Student: What chemical problem does a binder face on the Cdc37 Hsp90 binding domain-containing protein from Rotaria socialis?

Tutor: The site is mostly helical and mixes greasy side chains with amides and charges of both signs. A binder has to cover nonpolar surface without stranding polar groups that would rather stay in water. Every structure and outcome here is computed, with nothing measured at the bench.

Student: The target sequence is MVGMIVLRVVQQNQLNLEKYGKCLDFDKSQQILEENIVLVCQEAYDYLVRWSINIAMDDDFVGMARVSNQALVIEFILKLIKNKKDGTIECTKAFFRRILTDGRYREDFRSEHHMLEQHINKRAQQQNGTVEAEDEKD

The starting minibinder, 65 residues long, is MIEEAFEEFEEFAKKNPNIPIVQMAFSIFLLALRQLGVSDERLEYYRERFDRKIKEIKEERKRKR

Predicted starting complex, target first:
């Protein structure tokens, strides 16, 4: 009975998170996160990164770039929350305002995204057995 | 109840060869618990416990081949 409630919540969050992960533009991304603010959390980031790895394992690098971009958005917002002591909604709005108006911030984001993509591709190759895996940490 | 659901994930992990898929499903499970009001402390406890289980499973699979 309680397990059914948890399963329903899991399914709803998965649908919303996949909608967010496939989103291509910042205005719509902001809308989804503000309407589903629970998605701005470490667990959603982890899901999107794992999903990106699976996409890369299928050699769909365009799809991986799309979903990993959305994961990085969440990570940047989480860093703002940690550093600014503002609430999640305020930090979400702040990220999207700044990414639209500050070219240096956009450059930092793109650089971090490139590094994340390289990590994801390496992880995907390790899972496919292409590269000797050093499967480290907990 | 949460404990029972968590134990089902552990059994799922033991039977599923695709660890990335299992970890992805577990991330959504934790998100659901957060949405239901489970504290950060309890979420961290389950995360650490699950990570230990995954490490255990990976080592067991290495011994089999």
């Amino acid at each position: 009975m309680v397990g059914m409630i948890v399963l329903r919540v899991v399914q709803q969050n998965q649908l919303n998170l996949e909608k967010y992960g496939k989103c291509l533009d910042f205005d719509k991304s902001q809308q989804i996160l503000e309407e589903n603010i629970v998605l701005v959390c470490q667990e959603a980031y982890d899901y999107l990164v794992r999903w990106s790895i699976n996409i890369a394992m299928d050699d769909d690098f365009v799809g991986m770039a799309r979903v990993s971009n959305q994961a990085l958005v969440i990570e940047f917002i989480l860093k703002l929350i940690k550093n600014k002591k503002d609430g999640t909604i305020e930090c979400t709005k702040a990220f999207f305002r700044r990414i639209l108006t500050d070219g240096r911030y956009r450059e930092d984001f793109r650089s971090e995204h490139h590094m994340l993509e390289q990590h994801i591709n390496k992880r995907a190759q390790q899972q496919n057995g292409t590269v000797e895996a050093e499967d480290e940490k907990d | 109840m949460i404990e029972e659901a968590f134990e089902e994930f552990e059994e799922f992990a033991k039977k599923n060869p695709n660890i990335p898929i299992v970890q992805m499903a577990f991330s959504i499970f934790l998100l659901a618990l957060r949405q239901l009001g489970v504290s950060d402390e309890r979420l961290e406890y389950y995360r650490e416990r699950f990570d230990r289980k995954i490490k255990e499973i990976k080592e067991e699979r290495k011994r089999k081949r």

Each design mutates the running best, initially this binder. What does M24→Q do?

Tutor: The modelled interaction stays about the same. Neither methionine nor glutamine at this site in the binder's second helix gives a reliable pose, so there are no contacts to interpret.

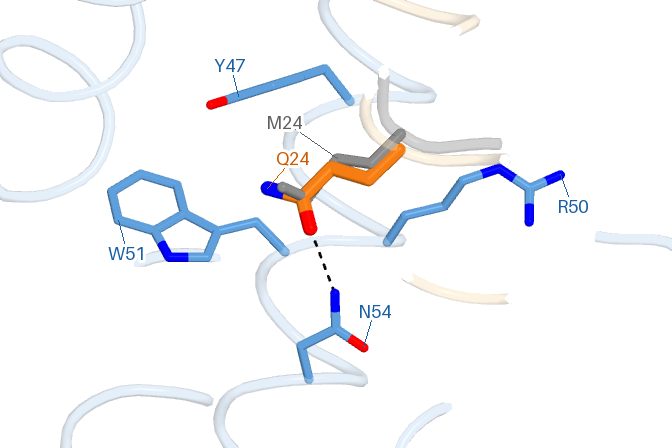
Binder M24→Q, with the old side chain gray, the new one orange, and target Y47, R50, W51 and N54 blue. These views use one predicted model apiece and draw its polar contacts as dashes; the description keeps to bonds found in a majority of the models.

Student: And D51→Q, in the third helix?

Tutor: Again the modelled interface is essentially unchanged. A negative charge goes, but the glutamine finds no lasting partner on the target.

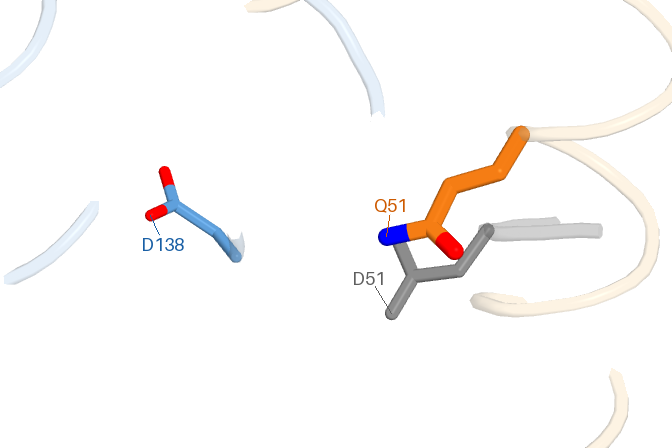
Binder D51→Q, with target D138.

Student: What about Q23→D with K55→Y?

Tutor: The modelled interaction holds level. An acid in the second helix and an aromatic ring in the third leave the binder's placement uncertain.

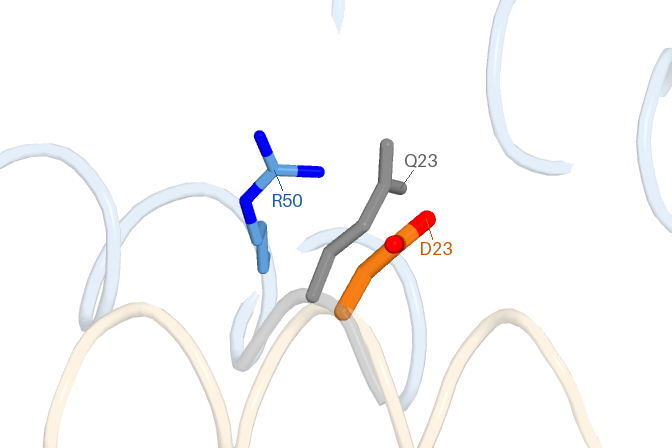
Binder Q23→D, with target R50.

Student: How does M1→I with L31→H fare?

Tutor: The modelled interface deteriorates. One mutation is at the chain's tip and the other makes the second helix more polar, but without a trustworthy pose the cause is unclear.

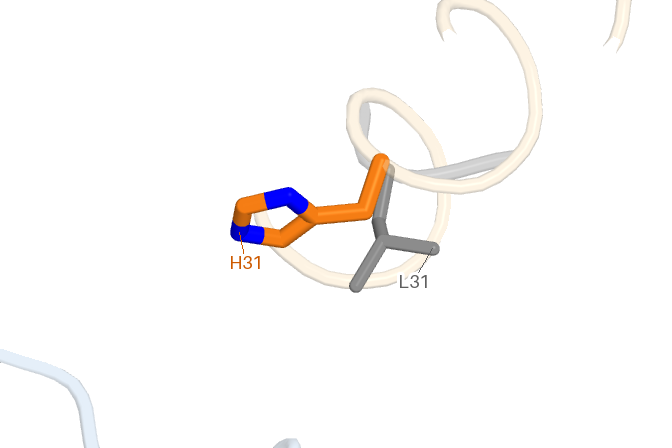
Binder L31→H, with the old binder laid onto the new pose and no target residue close enough to draw.

Student: And L30→I with L36→N?

Tutor: The modelled interaction gets weaker. Both replacements favor a helix less than leucine does, which might unsettle the second helix, though no dependable contacts support that. The starting binder remains the running best.

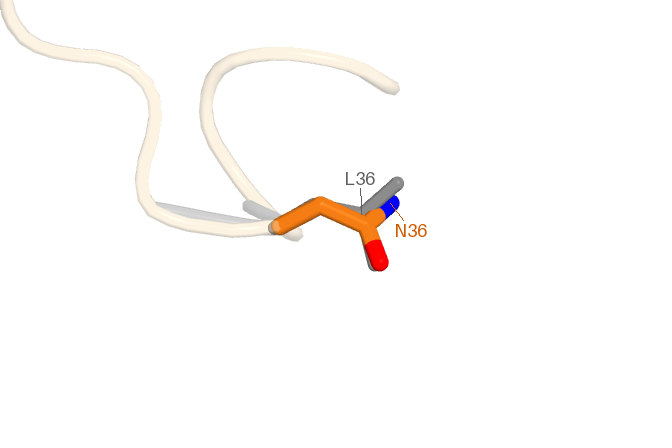
Binder L36→N, with the old binder laid onto the new pose and no target residue near enough to show.

Student: What happens with P20→L?

Tutor: The modelled interaction gets much stronger, and this becomes the running best. Where there was no convincing pose, binder L20 now rests against target R50, I53, N54 and Q127. Leucine plausibly suits the isoleucine and the carbon stretches of those polar side chains. Removing proline may also change how the second helix begins.

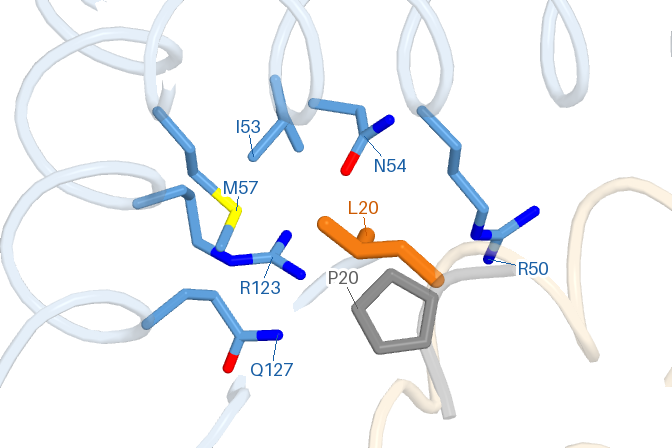
Binder P20→L, with target R50, I53, N54, M57, R123 and Q127.

Student: With L20 in place, what about Q23→P?

Tutor: The modelled interface deteriorates sharply. Binder Q23 both touches target R50 and hydrogen-bonds to it. Proline keeps the touch but loses the bond, and binder L20 also parts from R50. Lacking a backbone NH, proline may distort the helix too.

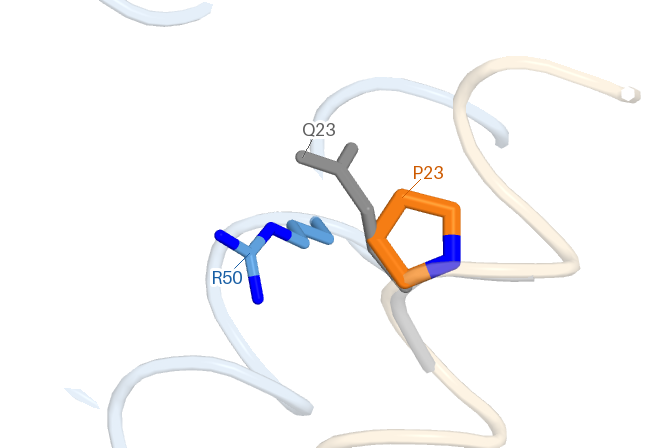
Binder Q23→P, with target R50.

Student: What does R34→N do, further along that helix?

Tutor: It makes the modelled interaction weaker. Binder R34 lies against target C41 and forms a salt bridge with target E43. The shorter, neutral asparagine holds no steady contact.

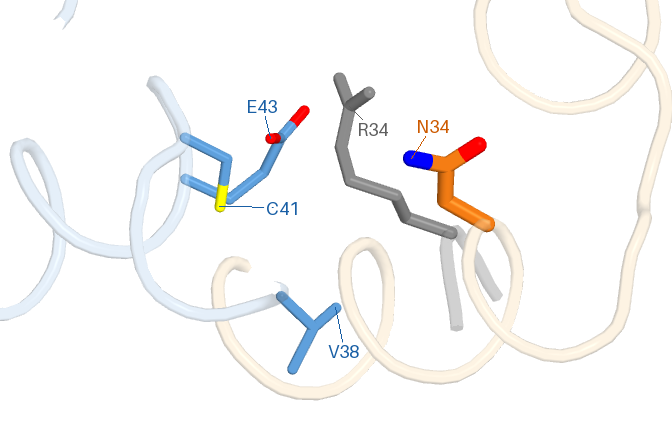
Binder R34→N, with target V38, C41 and E43.

Student: And a large ring there, R34→W?

Tutor: The modelled interface deteriorates here too. Tryptophan meets target V38 instead of C41 and E43. Binder S27 and L36 gain contacts, but I28 and L30 lose some, and binder R47 loses its salt bridge to target D46. Both replacements forfeit the pairing with E43, suggesting that this position wants a long, positive side chain.

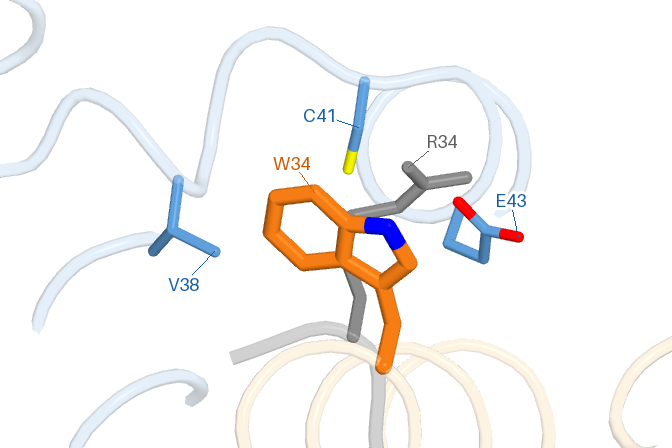
Binder R34→W, with target V38, C41 and E43.

Student: How about L20→N with I28→L?

Tutor: The modelled interaction is about as strong as before, so neither is kept. Binder N20 still touches target I53 and N54, loses R50, and hydrogen-bonds to Q127. Binder L28 adds target V10 to isoleucine's contacts with Q14 and Y47, while binder A32 loses V10. Position 20 may tolerate a polar residue, although opposing effects could be cancelling.

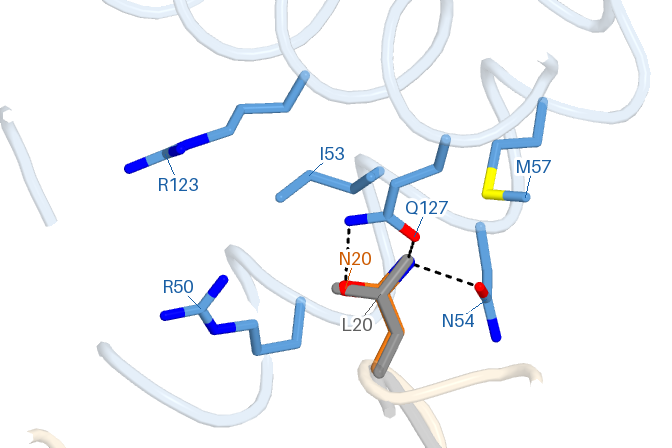
Binder L20→N, with target R50, I53, N54, M57, R123 and Q127.

Student: What about S27→D with I28→L?

Tutor: The modelled interface improves, and both mutations join L20 in the running best. Binder S27 only touches target Y47. Aspartate keeps that contact, hydrogen-bonds to the Y47 backbone and forms a salt bridge with target R50, though it also presses against the like-charged target D46. Binder L28 again takes over V10 from A32. The new polar contacts are an attractive explanation, but neither mutation is tested alone.

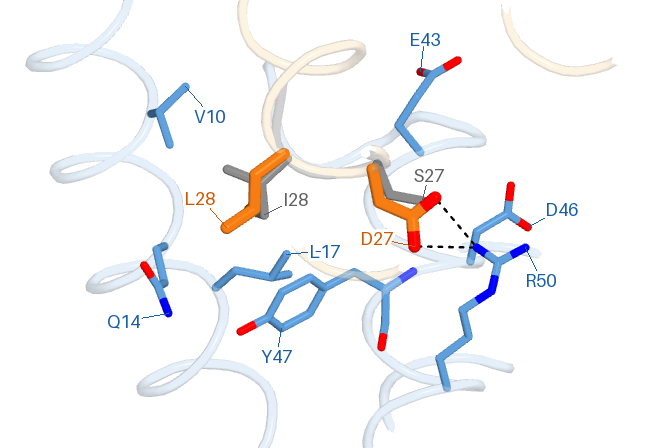
Binder S27→D and I28→L, with target V10, Q14, L17, E43, D46, Y47 and R50.

Student: What comes of M24→A with A32→D?

Tutor: A far weaker modelled interaction. Binder M24 lies across target Y47, R50 and W51, and alanine no longer reaches W51. Binder A32 sits against target V9, whereas aspartate hydrogen-bonds to target N13 instead. The pose shifts: binder R34 picks up V38, but D27 loses its backbone hydrogen bond and F29 leaves target V6. Lost aromatic contact or a charge beside the valines could each be responsible.

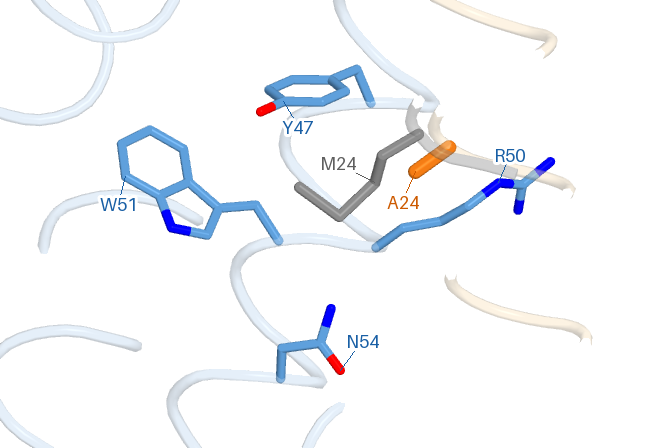
Binder M24→A, with target Y47, R50, W51 and N54.

Student: And Q23→F?

Tutor: The modelled interface deteriorates severely. In the running best, binder Q23 simply leans on target R50, and phenylalanine does likewise, so the contacts don't explain the drop.

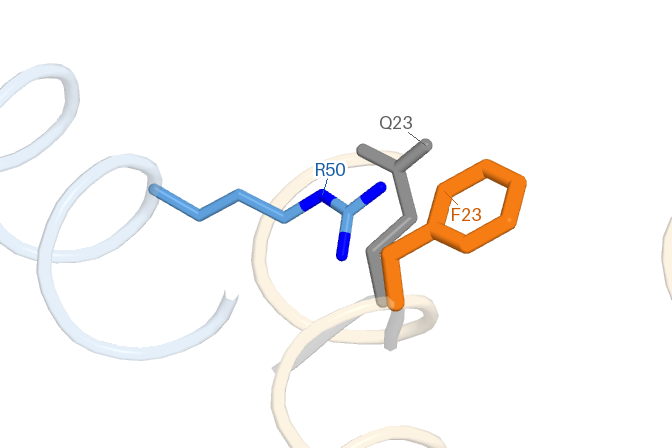
Binder Q23→F, with target R50.

Student: What does D27→S with R47→K do?

Tutor: The modelled interaction gets weaker. Serine retains only the contact with target Y47, losing the backbone hydrogen bond and the salt bridge to R50. Binder R47, in the third helix, pairs with both target E43 and D46, while lysine merely grazes D46. Binder E59 also comes near the like-charged target D135. Lost charge pairing probably matters, but the two mutations can't be separated.

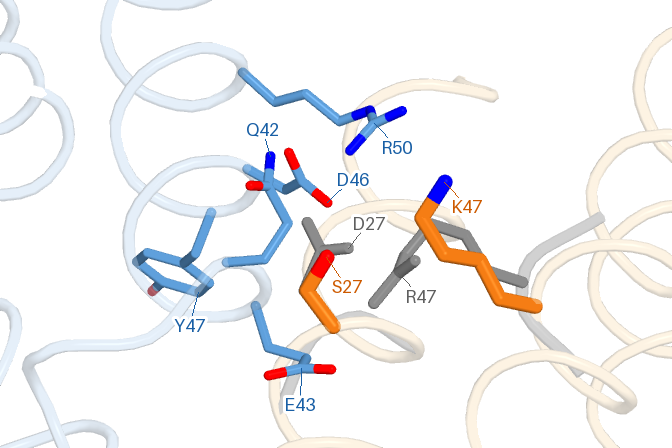
Binder D27→S and R47→K, with target Q42, E43, D46, Y47 and R50.

Student: How does M1→S with I21→K turn out?

Tutor: There is no real change in the modelled interface, and neither is carried forward. Binder position 1 has no steady contact either way, and both residues at 21 just brush target N54. Binder L20 loses target Q127, apparently at little cost.

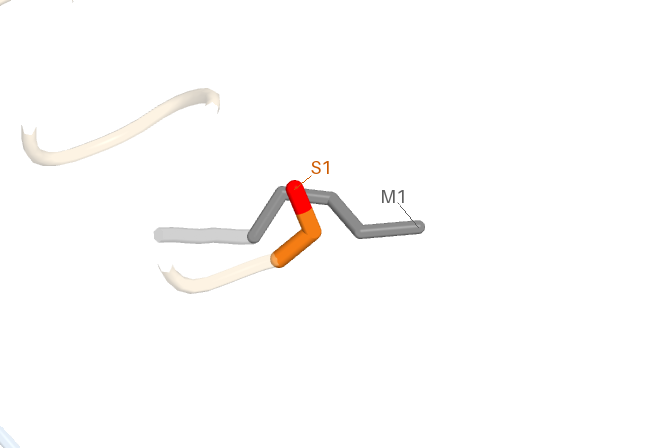
Binder M1→S, with no target residue close enough to draw.

Student: What about R47→Y?

Tutor: The modelled interaction weakens. Tyrosine gives up arginine's salt bridges to target E43 and D46 and finds no lasting substitute. Binder A5 and L36 gain target V6, while L20 loses Q127 and R34 loses C41. Together with the lysine result, this suggests that arginine's broad, charged tip suits the two acids.

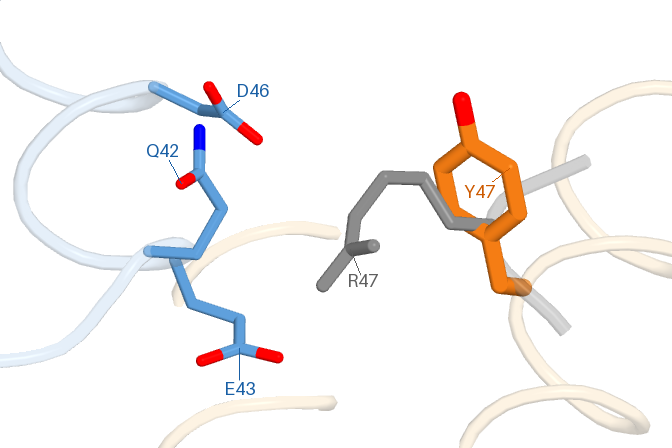
Binder R47→Y, with target Q42, E43 and D46.

Student: And A25→G?

Tutor: The modelled interface deteriorates. Neither residue makes steady contact with the target, so the cause may be internal: glycine's flexibility could loosen the binder's second helix.

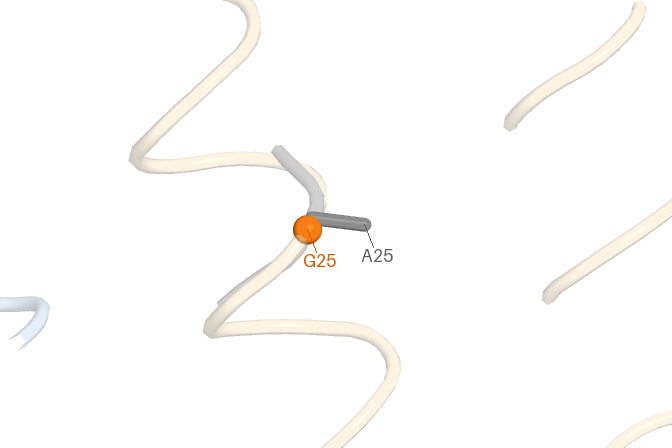
Binder A25→G, with no target residue near enough to show.

Student: Which design is best overall?

Tutor: The one carrying P20→L, S27→D and I28→L. Its modelled interaction is far stronger than the starting binder's, and its interface is predicted with confidence. Its sequence is MIEEAFEEFEEFAKKNPNILIVQMAFDLFLLALRQLGVSDERLEYYRERFDRKIKEIKEERKRKR

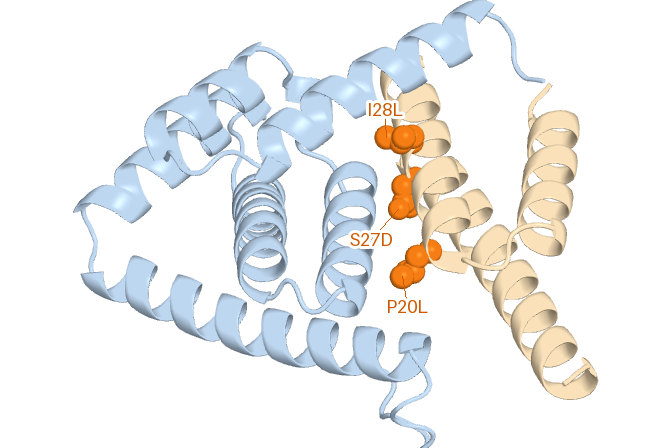
The final complex, with the target pale blue, the binder pale orange, and side chains that differ from the start as orange spheres.

Student: So what does this target want from a binder?

Tutor: The predictions favor an intact second helix presenting nonpolar side chains, supported by matched charges. Binder L20 sits by target I53 and N54, M24 by Y47 and W51, and L28 by V10, Q14 and Y47. Binder F29, L31 and A32 cover target V6, V38 and V9 respectively, although their separate contributions are unresolved.

Among the polar positions, the predictions favor glutamine at binder 23 and aspartate at 27, both facing target R50, with the aspartate's support coming only from paired mutations. They also favor arginine at binder 34 for target E43, and at binder 47 for E43 and D46. They argue against proline at binder 20 or 23, phenylalanine at 23, glycine at 25, shrinking 24 while charging 32, and trading either arginine for a neutral side chain, even a large aromatic one.